# A nanobody against a Paenibacillus DinB-like domain-containing protein

Target sequence: MDTTITRNNDEIRRNFELTLERYLQELELMSDAQLSYKPSDIEWSVGQMYQHLIQSAMKMHLANVRLCISADEDSGKKKNQGKTETGEAVFAQTSFPPIRIRVPASPEYTPLQPDGRESIIQGFNEVSDEMRRMELLLEGTTQECTLAHPSFGGLNAEEWFALVEMHYRHHFLQLERLKMAWEERVQR

Starting nanobody, numbered sequentially rather than by an antibody scheme: EVQLVESGGGTVQPGGSLRLSCEVSGTNIIPVSMGWDRQAPGKQRELVATIITNGKEIYADSVKGRFAISRDKDKNTVYLEMNNLKPEDTAVYYCDVDYIDKKTKKLTRSWGQGTQVTVSS

Co-folded model of the target and the binder:
Amino acid sequence: MDTTITRNNDEIRRNFELTLERYLQELELMSDAQLSYKPSDIEWSVGQMYQHLIQSAMKMHLANVRLCISADEDSGKKKNQGKTETGEAVFAQTSFPPIRIRVPASPEYTPLQPDGRESIIQGFNEVSDEMRRMELLLEGTTQECTLAHPSFGGLNAEEWFALVEMHYRHHFLQLERLKMAWEERVQR
Amino acid sequence: EVQLVESGGGTVQPGGSLRLSCEVSGTNIIPVSMGWDRQAPGKQRELVATIITNGKEIYADSVKGRFAISRDKDKNTVYLEMNNLKPEDTAVYYCDVDYIDKKTKKLTRSWGQGTQVTVSS
Repeated sequence: MDTTITRNNDEIRRNFELTLERYLQELELMSDAQLSYKPSDIEWSVGQMYQHLIQSAMKMHLANVRLCISADEDSGKKKNQGKTETGEAVFAQTSFPPIRIRVPASPEYTPLQPDGRESIIQGFNEVSDEMRRMELLLEGTTQECTLAHPSFGGLNAEEWFALVEMHYRHHFLQLERLKMAWEERVQR
Repeated sequence: EVQLVESGGGTVQPGGSLRLSCEVSGTNIIPVSMGWDRQAPGKQRELVATIITNGKEIYADSVKGRFAISRDKDKNTVYLEMNNLKPEDTAVYYCDVDYIDKKTKKLTRSWGQGTQVTVSS
């Protein structure tokens, strides 16, 4: 029992909602200037980090939950490789390495600044709704189909679902760093 | 381009029944699931029921046992049988489809325009 997520999906969804609430509370406390502030040309703003959270969840993580579920029942003996060493460590420890979109850094993977705080709120609400939808869809799945994550290797539907919560929780480190960078800028 | 057309909505007394249907049209798609969401005034859109192409049916707790989802075997039409309707079921009901776009190979979701269901005494 060394590599399997042991939390049930209800617990994961509830923990995600607590994490999301904290991100929304922090957003409410930020000015528009703080939201768009980049500490340097190679770092993201908080707004870009929020866009990354929304896009990774909607376009990759939760999309892959749906794809795994749709393939899983009897066609779902589609074998992918197991997890990488990094993937095994992440799921065993519930800890992530620093996020670089899990892919090579490039302009096409750099999140755009958001249109504004309302677009972020709408995007987070969409992720929250999709998490609840996937929780229901995961009931009774066999967890045999996997889809490859660029850094973690083959993940099944429940692991892609759990990844959303783990990924959101991990970005608190980046959020705190960006808040400190803004505070230092304002003191100048 | 995918189009979804809902029909079968209307006004009914509490305890009544309605059958919604949704015809999905479009080329170059591979359906993955079809379903129904609803949105009551002042509330967020919420899942009602989904049927996956493998036949698995999923229901929101609030409608389980009262609603039944099904689809045409040729995969063009999805139905929602709504029984023992309550005032709380009053909403605009939206058909949705998840599909793989054959050109982009991406999973995509499309929504219909909605059909009104009103349950009032």

None of these binders was made or assayed; all structures and binding effects are predictions.

## Trial 1

Binder Lys56 was mutated to Tyr, Tyr59 to Arg and Asp98 to Glu. Lys56 had hydrogen-bonded to the target backbone at Leu137 and Glu139, Asp98 had formed a salt bridge with target Arg66, and Tyr59 had lacked a consistent partner.

Introducing these mutations decreased the predicted affinity. The variant could not be placed reliably on the target, so the cause remained unresolved. The starting nanobody stayed as the working design.

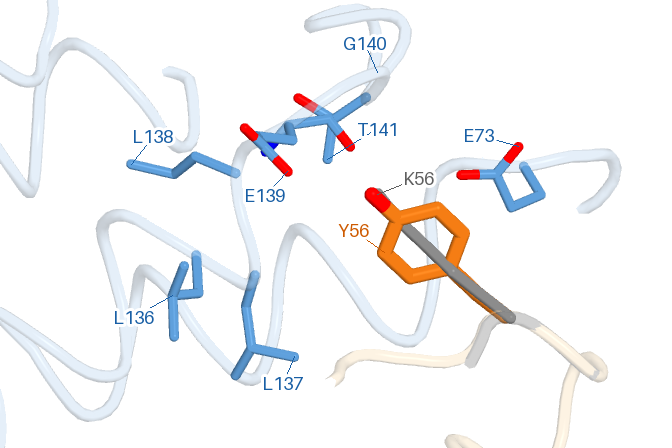
Lys56 to Tyr, overlaid on the earlier pose near target Leu137 and Glu139, with the old side chain gray, the new one orange and target residues blue. Only one of the repeated predictions is pictured each time, with dashes for its possible hydrogen bonds; the text goes by what most predictions agree on, which may be fewer bonds.

## Trial 2

In the binder's CDR3, Asp98 to Glu was paired with Ile100 to Met. The original residues had contacted target Arg66 and Leu67, respectively.

The pair was predicted to be detrimental to binding, and no dependable pose emerged. Charge and hydrophobic character were conserved, which suggested that side-chain length or shape mattered at one or both positions.

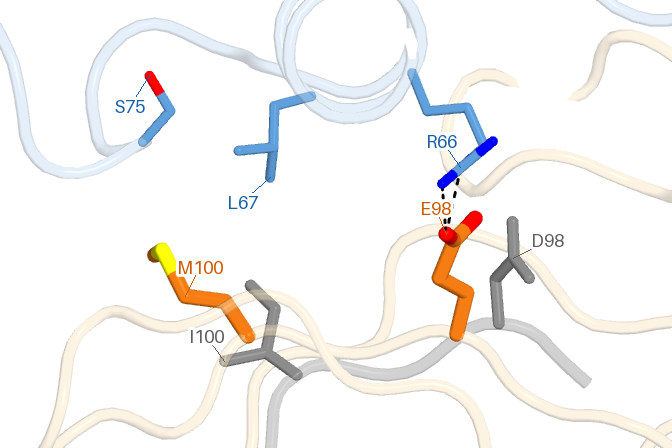
Asp98 to Glu and Ile100 to Met, with target Arg66 and Leu67.

## Trial 3

Binder Leu107, which had rested against Ala63, Arg66 and Leu67 on a target helix, was mutated to Phe.

Following this mutation, the nanobody was expected to bind less tightly. Its position on the target became uncertain, perhaps because a rigid aromatic ring was too bulky for that helical surface.

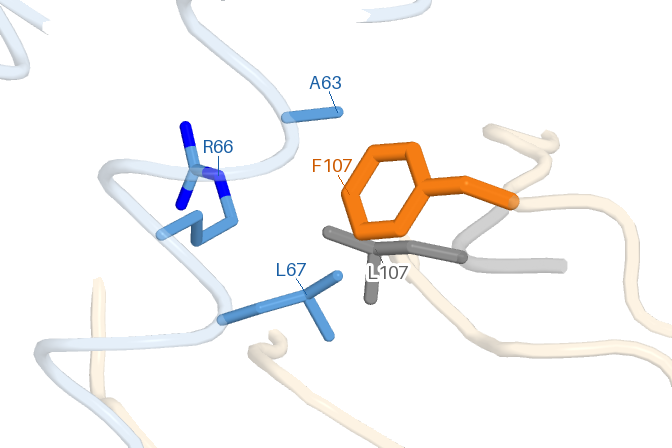
Leu107 to Phe, with target Ala63, Arg66 and Leu67.

## Trial 4

Ser33 to Met altered a binder CDR1 residue that had made no lasting contact with the target.

With this mutation, the computed affinity rose sharply, and the variant became the working design. Met33 packed against target Arg66 and Ser70; its long, flexible side chain probably filled space that serine could not reach. Elsewhere, binder Leu47 and Thr50 met target Leu137 and binder Gln44 hydrogen-bonded to target Asp129, although Lys56 lost its bonds to the backbone of target Leu137 and Glu139.

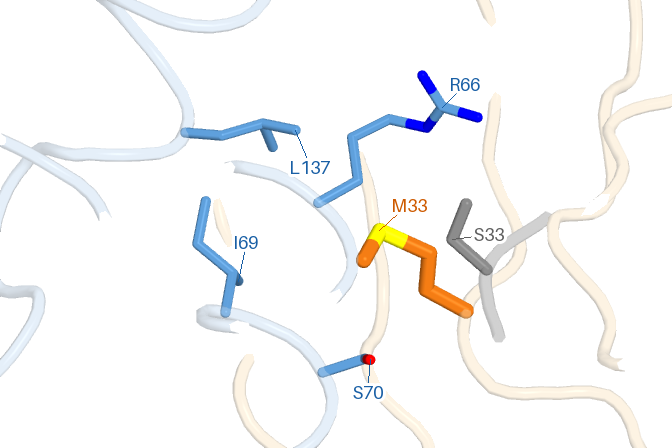
Ser33 to Met, with target Arg66, Ile69, Ser70 and Leu137.

## Trial 5

Asn54 to Ile and Tyr59 to Val were made in the binder's CDR2. In the working design, Asn54 had no regular partner and Tyr59 only grazed target Leu136.

Introducing the pair lowered the modelled affinity. Ile54 brushed target Asp72, and Val59 remained at the edge of target Leu136. A nonpolar group beside a carboxylate offers little, but such marginal contacts did not establish a cause.

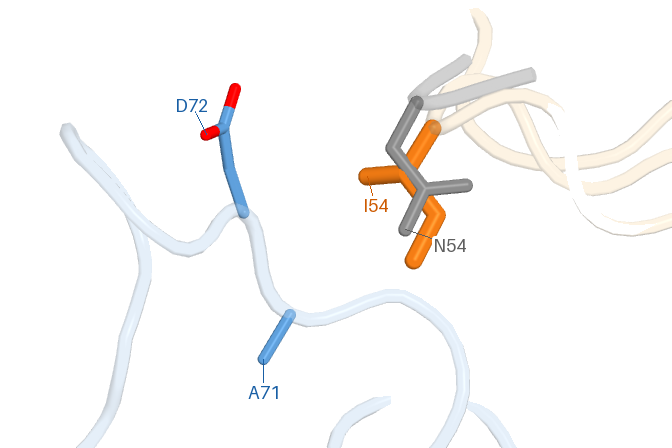
Asn54 to Ile, with target Ala71 and Asp72.

## Trial 6

Binder Ile52 was mutated to Asn, Asp98 to Val and Ile100 to Glu. Ile52 had lightly touched target Ile69 and Ser70, Asp98 had packed and paired with target Arg66, and Ile100 had skimmed target Leu67.

The combination was predicted to be severely detrimental, and it gave no trustworthy pose. Removing a salt-bridging carboxylate while making two hydrophobic positions polar plausibly spoiled the chemical match, though the effects could not be separated.

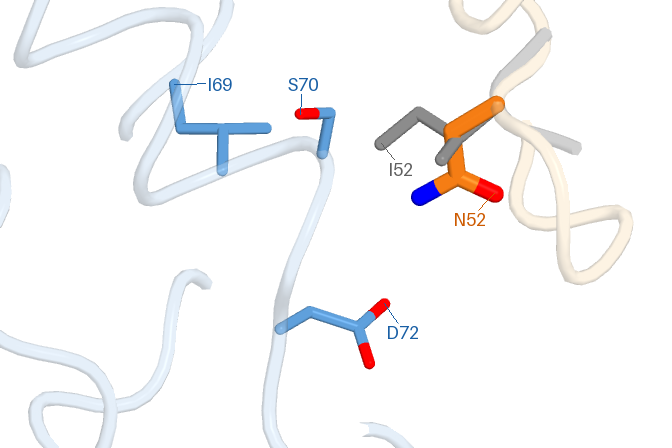
Ile52 to Asn, overlaid on the earlier pose near target Ile69, Ser70 and Asp72.

## Trial 7

Leu107 to Val shortened a binder side chain that had lain against target Arg66 and Leu67.

Following this mutation, the nanobody was expected to bind far less tightly. Val107 retained only target Leu67, and the pose shifted, separating binder Val32 from target Ser70 and binder Gln44 from target Asp129. In this sequence background, leucine's reach apparently helped seat the binder.

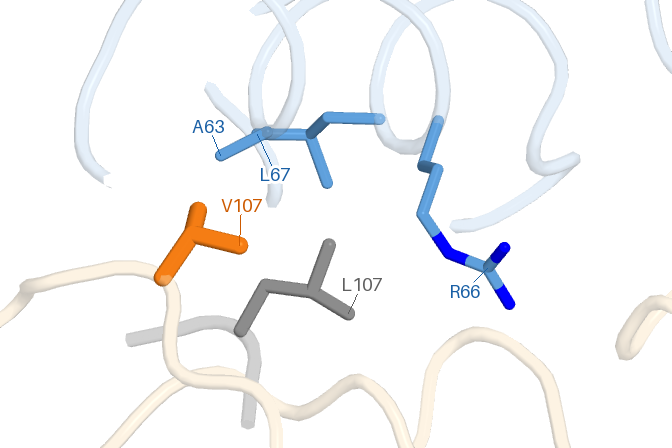
Leu107 to Val, with target Ala63, Arg66 and Leu67.

## Trial 8

Ile30 to Arg and Thr108 to Glu placed charges at two binder positions that had not consistently touched the target.

With these mutations, the predicted affinity rose, and both joined Met33 in the working design. Arg30 formed a salt bridge with target Asp74, whereas Glu108 found no stable partner. The new ion pair was a plausible contributor, but neither mutation was examined alone.

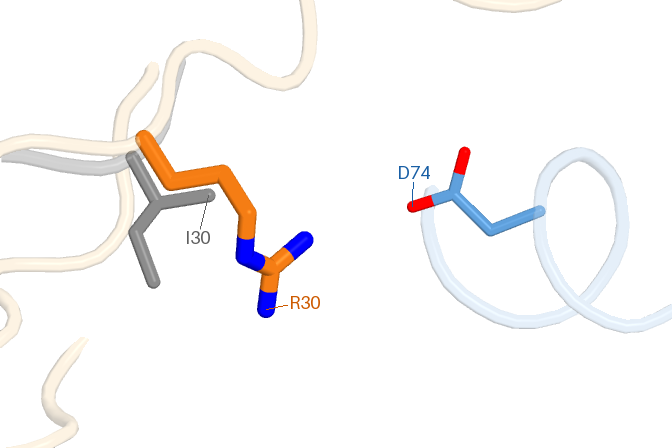
Ile30 to Arg, with target Asp74.

## Trial 9

Binder Ile52, by now in glancing contact with target Ile69 and Thr141, was mutated to Val.

Introducing valine left the computed affinity essentially unchanged, and it was not retained. Val52 packed against target Ser70 and binder Asn54 against target Ala71, while binder Arg30 lost its salt bridge and Gln44 its packing against target Asp129. The gains and losses may have cancelled.

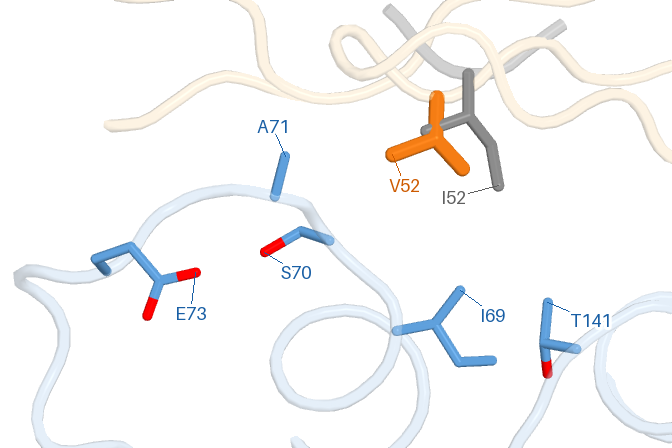
Ile52 to Val, with target Ile69, Ser70, Ala71 and Thr141.

## Trial 10

Val32 to Leu was combined with Ile58 to Val. Binder Val32 had contacted target Ser70, and binder Ile58 had covered target Leu136, Leu137 and Gly140.

The pair was predicted to be roughly neutral and was set aside. Leu32 kept target Ser70, and Val58 kept both target leucines but not Gly140. Binder Lys56 exchanged its hydrogen bond to target Gly140 for bonds to Glu139 and Thr141, and binder Leu107 reached target Ala63. Binder Met33 and Gln44 parted from target Arg66 and Ser128, respectively, in what appeared to be an even trade.

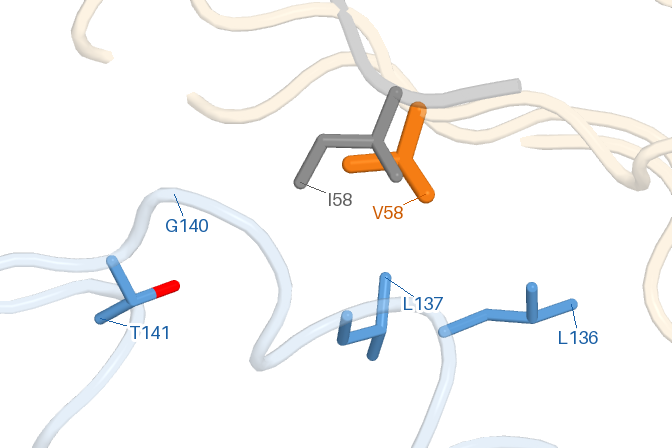
Ile58 to Val, with target Leu136, Leu137 and Gly140.

## Trial 11

Binder Lys56 was mutated to Asn and Lys106 to Trp. Lys56 had packed against target Gly140 and hydrogen-bonded to its backbone; Lys106 had made no persistent contact.

Following these mutations, weaker binding was expected. Neither new residue engaged the target consistently. Asparagine was probably too short to reach the loop backbone, although a cost from the tryptophan could not be excluded.

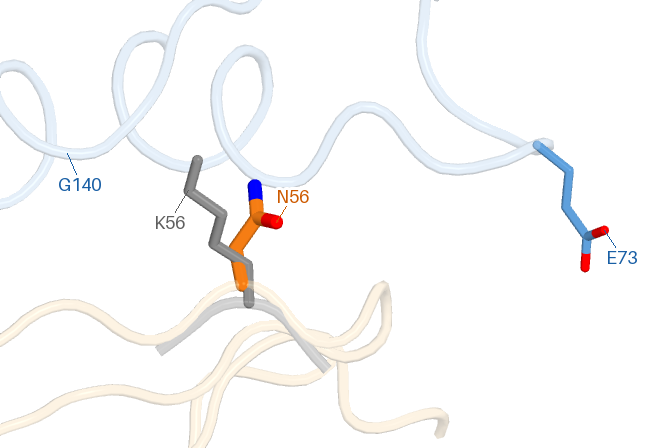
Lys56 to Asn, with target Glu73 and Gly140.

## Trial 12

Lys106 to Trp was next paired with Leu107 to Val. Of these binder residues, only Leu107 had steadily engaged the target, at Arg66 and Leu67.

With the binder so modified, its predicted affinity fell steeply. Trp106 lay against target Lys59, and Val107 touched target Ala63 and Leu67 but not Arg66. Binder Ile52 and Lys56 gained contacts, while Arg30 lost its salt bridge and Gln44 its hydrogen bonds. As in trial 7, lost packing against target Arg66 may have contributed.

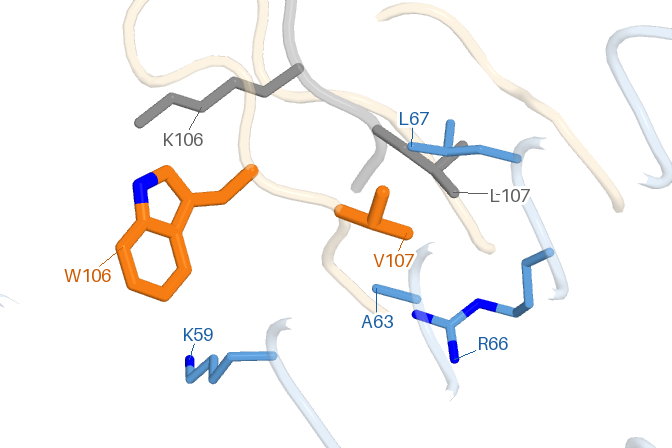
Leu107 to Val and Lys106 to Trp, with target Lys59, Ala63, Arg66 and Leu67.

## Trial 13

The binder received Ile58 to Val, Lys105 to Gly and Lys106 to Trp. Ile58 had rested on target Leu136, Leu137 and Gly140, and neither lysine had held a regular partner.

Introducing the three mutations decreased the modelled affinity. Val58 kept the target leucines, while Gly105 and Trp106 made no lasting contact. Binder Ile52 and Lys56 again gained interactions as Arg30 and Gln44 lost theirs. Since Val58 had been tolerated in trial 10, an altered CDR3 conformation was a possible cause, but the contacts did not settle it.

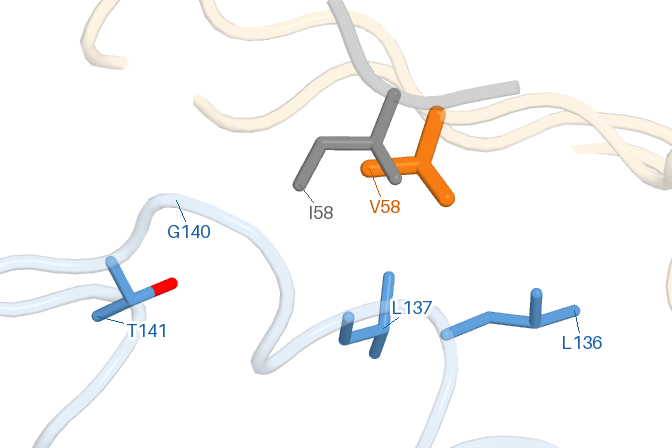
Ile58 to Val, beside target Leu136, Leu137, Gly140 and Thr141.

## Trial 14

Met33 to Arg and Thr50 to Phe replaced binder residues that had packed against target Arg66 and Leu137, respectively.

Together they were predicted to be highly detrimental, and the complex could not be modelled with confidence. Arg33 may have been repelled by target Arg66, or Phe50 may have crowded target Leu137.

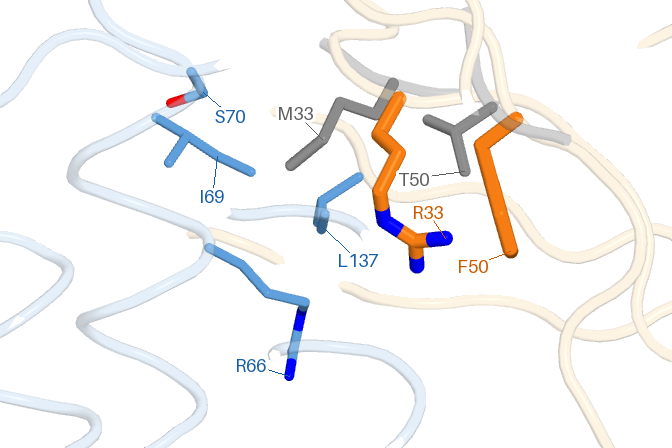
Met33 to Arg and Thr50 to Phe, with target Arg66, Ile69, Ser70 and Leu137.

## Trial 15

Val32 to Leu, Ile58 to Val and Leu107 to Val were made together in the binder. Val32 had touched target Ser70; Ile58, target Leu136, Leu137 and Gly140; and Leu107, target Arg66 and Leu67.

Following these mutations, the nanobody was expected to bind more tightly, and all three entered the working design. Leu32 spanned target Leu67 and Ser70, Val58 held target Leu136 and Leu137, and Val107 met target Ala63, Arg66 and Leu67. Binder Ile52 gained target Ser70, and Lys56 bonded to the backbone of target Leu137 and Glu139. The binder's Arg30 salt bridge and Gln44 hydrogen bonds disappeared, suggesting that they were dispensable.

Only Val107 distinguished this variant from the neutral one of trial 10, so a previously harmful mutation helped here. The longer Leu32 may have compensated for the shorter Val107 on the same target helix, although Val58 could also have adjusted the fit.

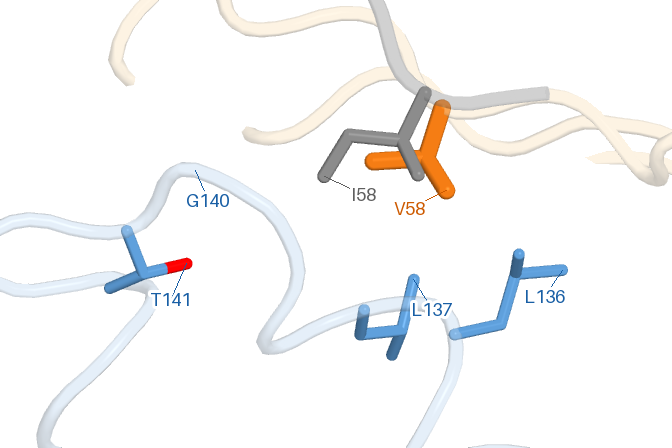
Ile58 to Val, near target Leu136, Leu137 and Thr141.

## Trial 16

Binder Thr50 was mutated to Leu, Glu108 to Asp and Arg109 to Lys. Thr50 had touched target Leu137, and the backbone of Glu108 had hydrogen-bonded to target Arg66. Arg109 had formed a salt bridge with target Glu130 and packed against target Arg133, despite the nearby positive charges of that residue and Arg66.

With these mutations, the computed affinity fell sharply. Leu50 contacted target Arg133 and Leu137, and binder Ile52 also reached Leu137. Asp108 paired with target Lys59 but lacked the backbone bond, and Lys109 touched target Glu130 without a salt bridge while staying near Arg133. The lost polar interactions may have outweighed the new contacts, though no single mutation could be blamed.

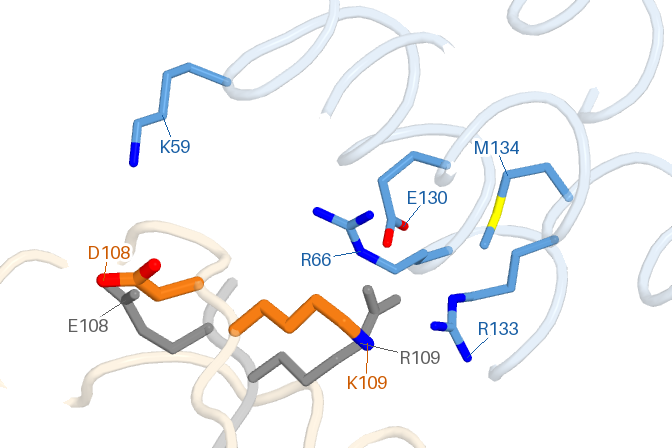
Arg109 to Lys and Glu108 to Asp, with target Lys59, Arg66, Glu130 and Arg133.

## Trial 17

Lys102 to Leu removed a charge from a binder CDR3 position that had no sustained contact with the target.

Introducing it left the predicted affinity about the same, and it was not kept. Leu102 also stayed clear of the target, which probably explained the indifference.

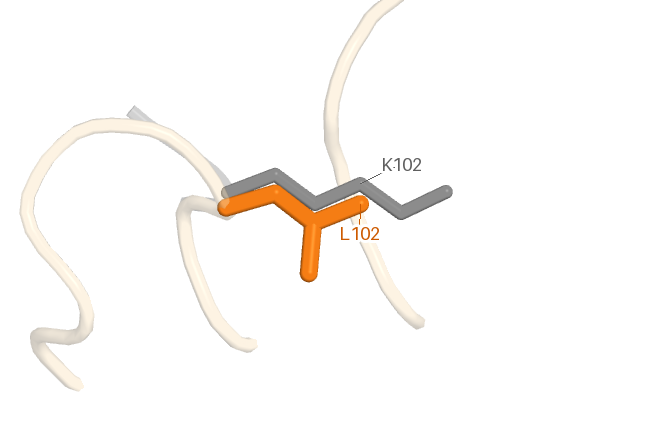
Lys102 to Leu, with no target residue near enough to be shown.

## The resulting design and the target's preferences

The best design was that of trial 15, predicted to bind far better than the starting nanobody and modelled with a confident interface. It carried Ile30 to Arg, Val32 to Leu, Ser33 to Met, Ile58 to Val, Leu107 to Val and Thr108 to Glu.

Final sequence: EVQLVESGGGTVQPGGSLRLSCEVSGTNIRPLMMGWDRQAPGKQRELVATIITNGKEVYADSVKGRFAISRDKDKNTVYLEMNNLKPEDTAVYYCDVDYIDKKTKKVERSWGQGTQVTVSS

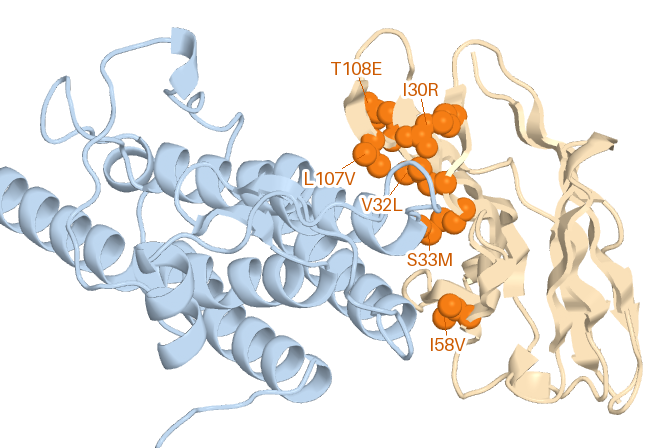
The final complex, with the target pale blue, the binder pale orange and the mutated side chains as orange spheres.

The predictions favored nonaromatic, hydrophobic side chains against the target's helices. Methionine at binder position 33 gave the clearest single gain and finally lay between target Ile69 and Leu137. Binder Leu32, Ile100 and Val107 gathered around target Leu67, while binder Val58 and the small Thr50 met target Leu137. Size depended on context: valine at 107 was favored only alongside Leu32 and Val58.

Around this core, the favored design kept its polar partners: binder Asp98 with target Arg66, binder Asp37 and Asp96 with target Arg133, and binder Arg109 with target Glu130. The backbone of binder Glu108 bonded to target Arg66, and the long binder Lys56 reached the target loop at Glu139 and Thr141.

The predictions disfavored phenylalanine at binder position 107. They also disfavored combinations that replaced the binder's Asp98, Lys56 or Arg109, enlarged Thr50, or placed arginine at 33 or tryptophan at 106, although none of those mutations was assessed alone.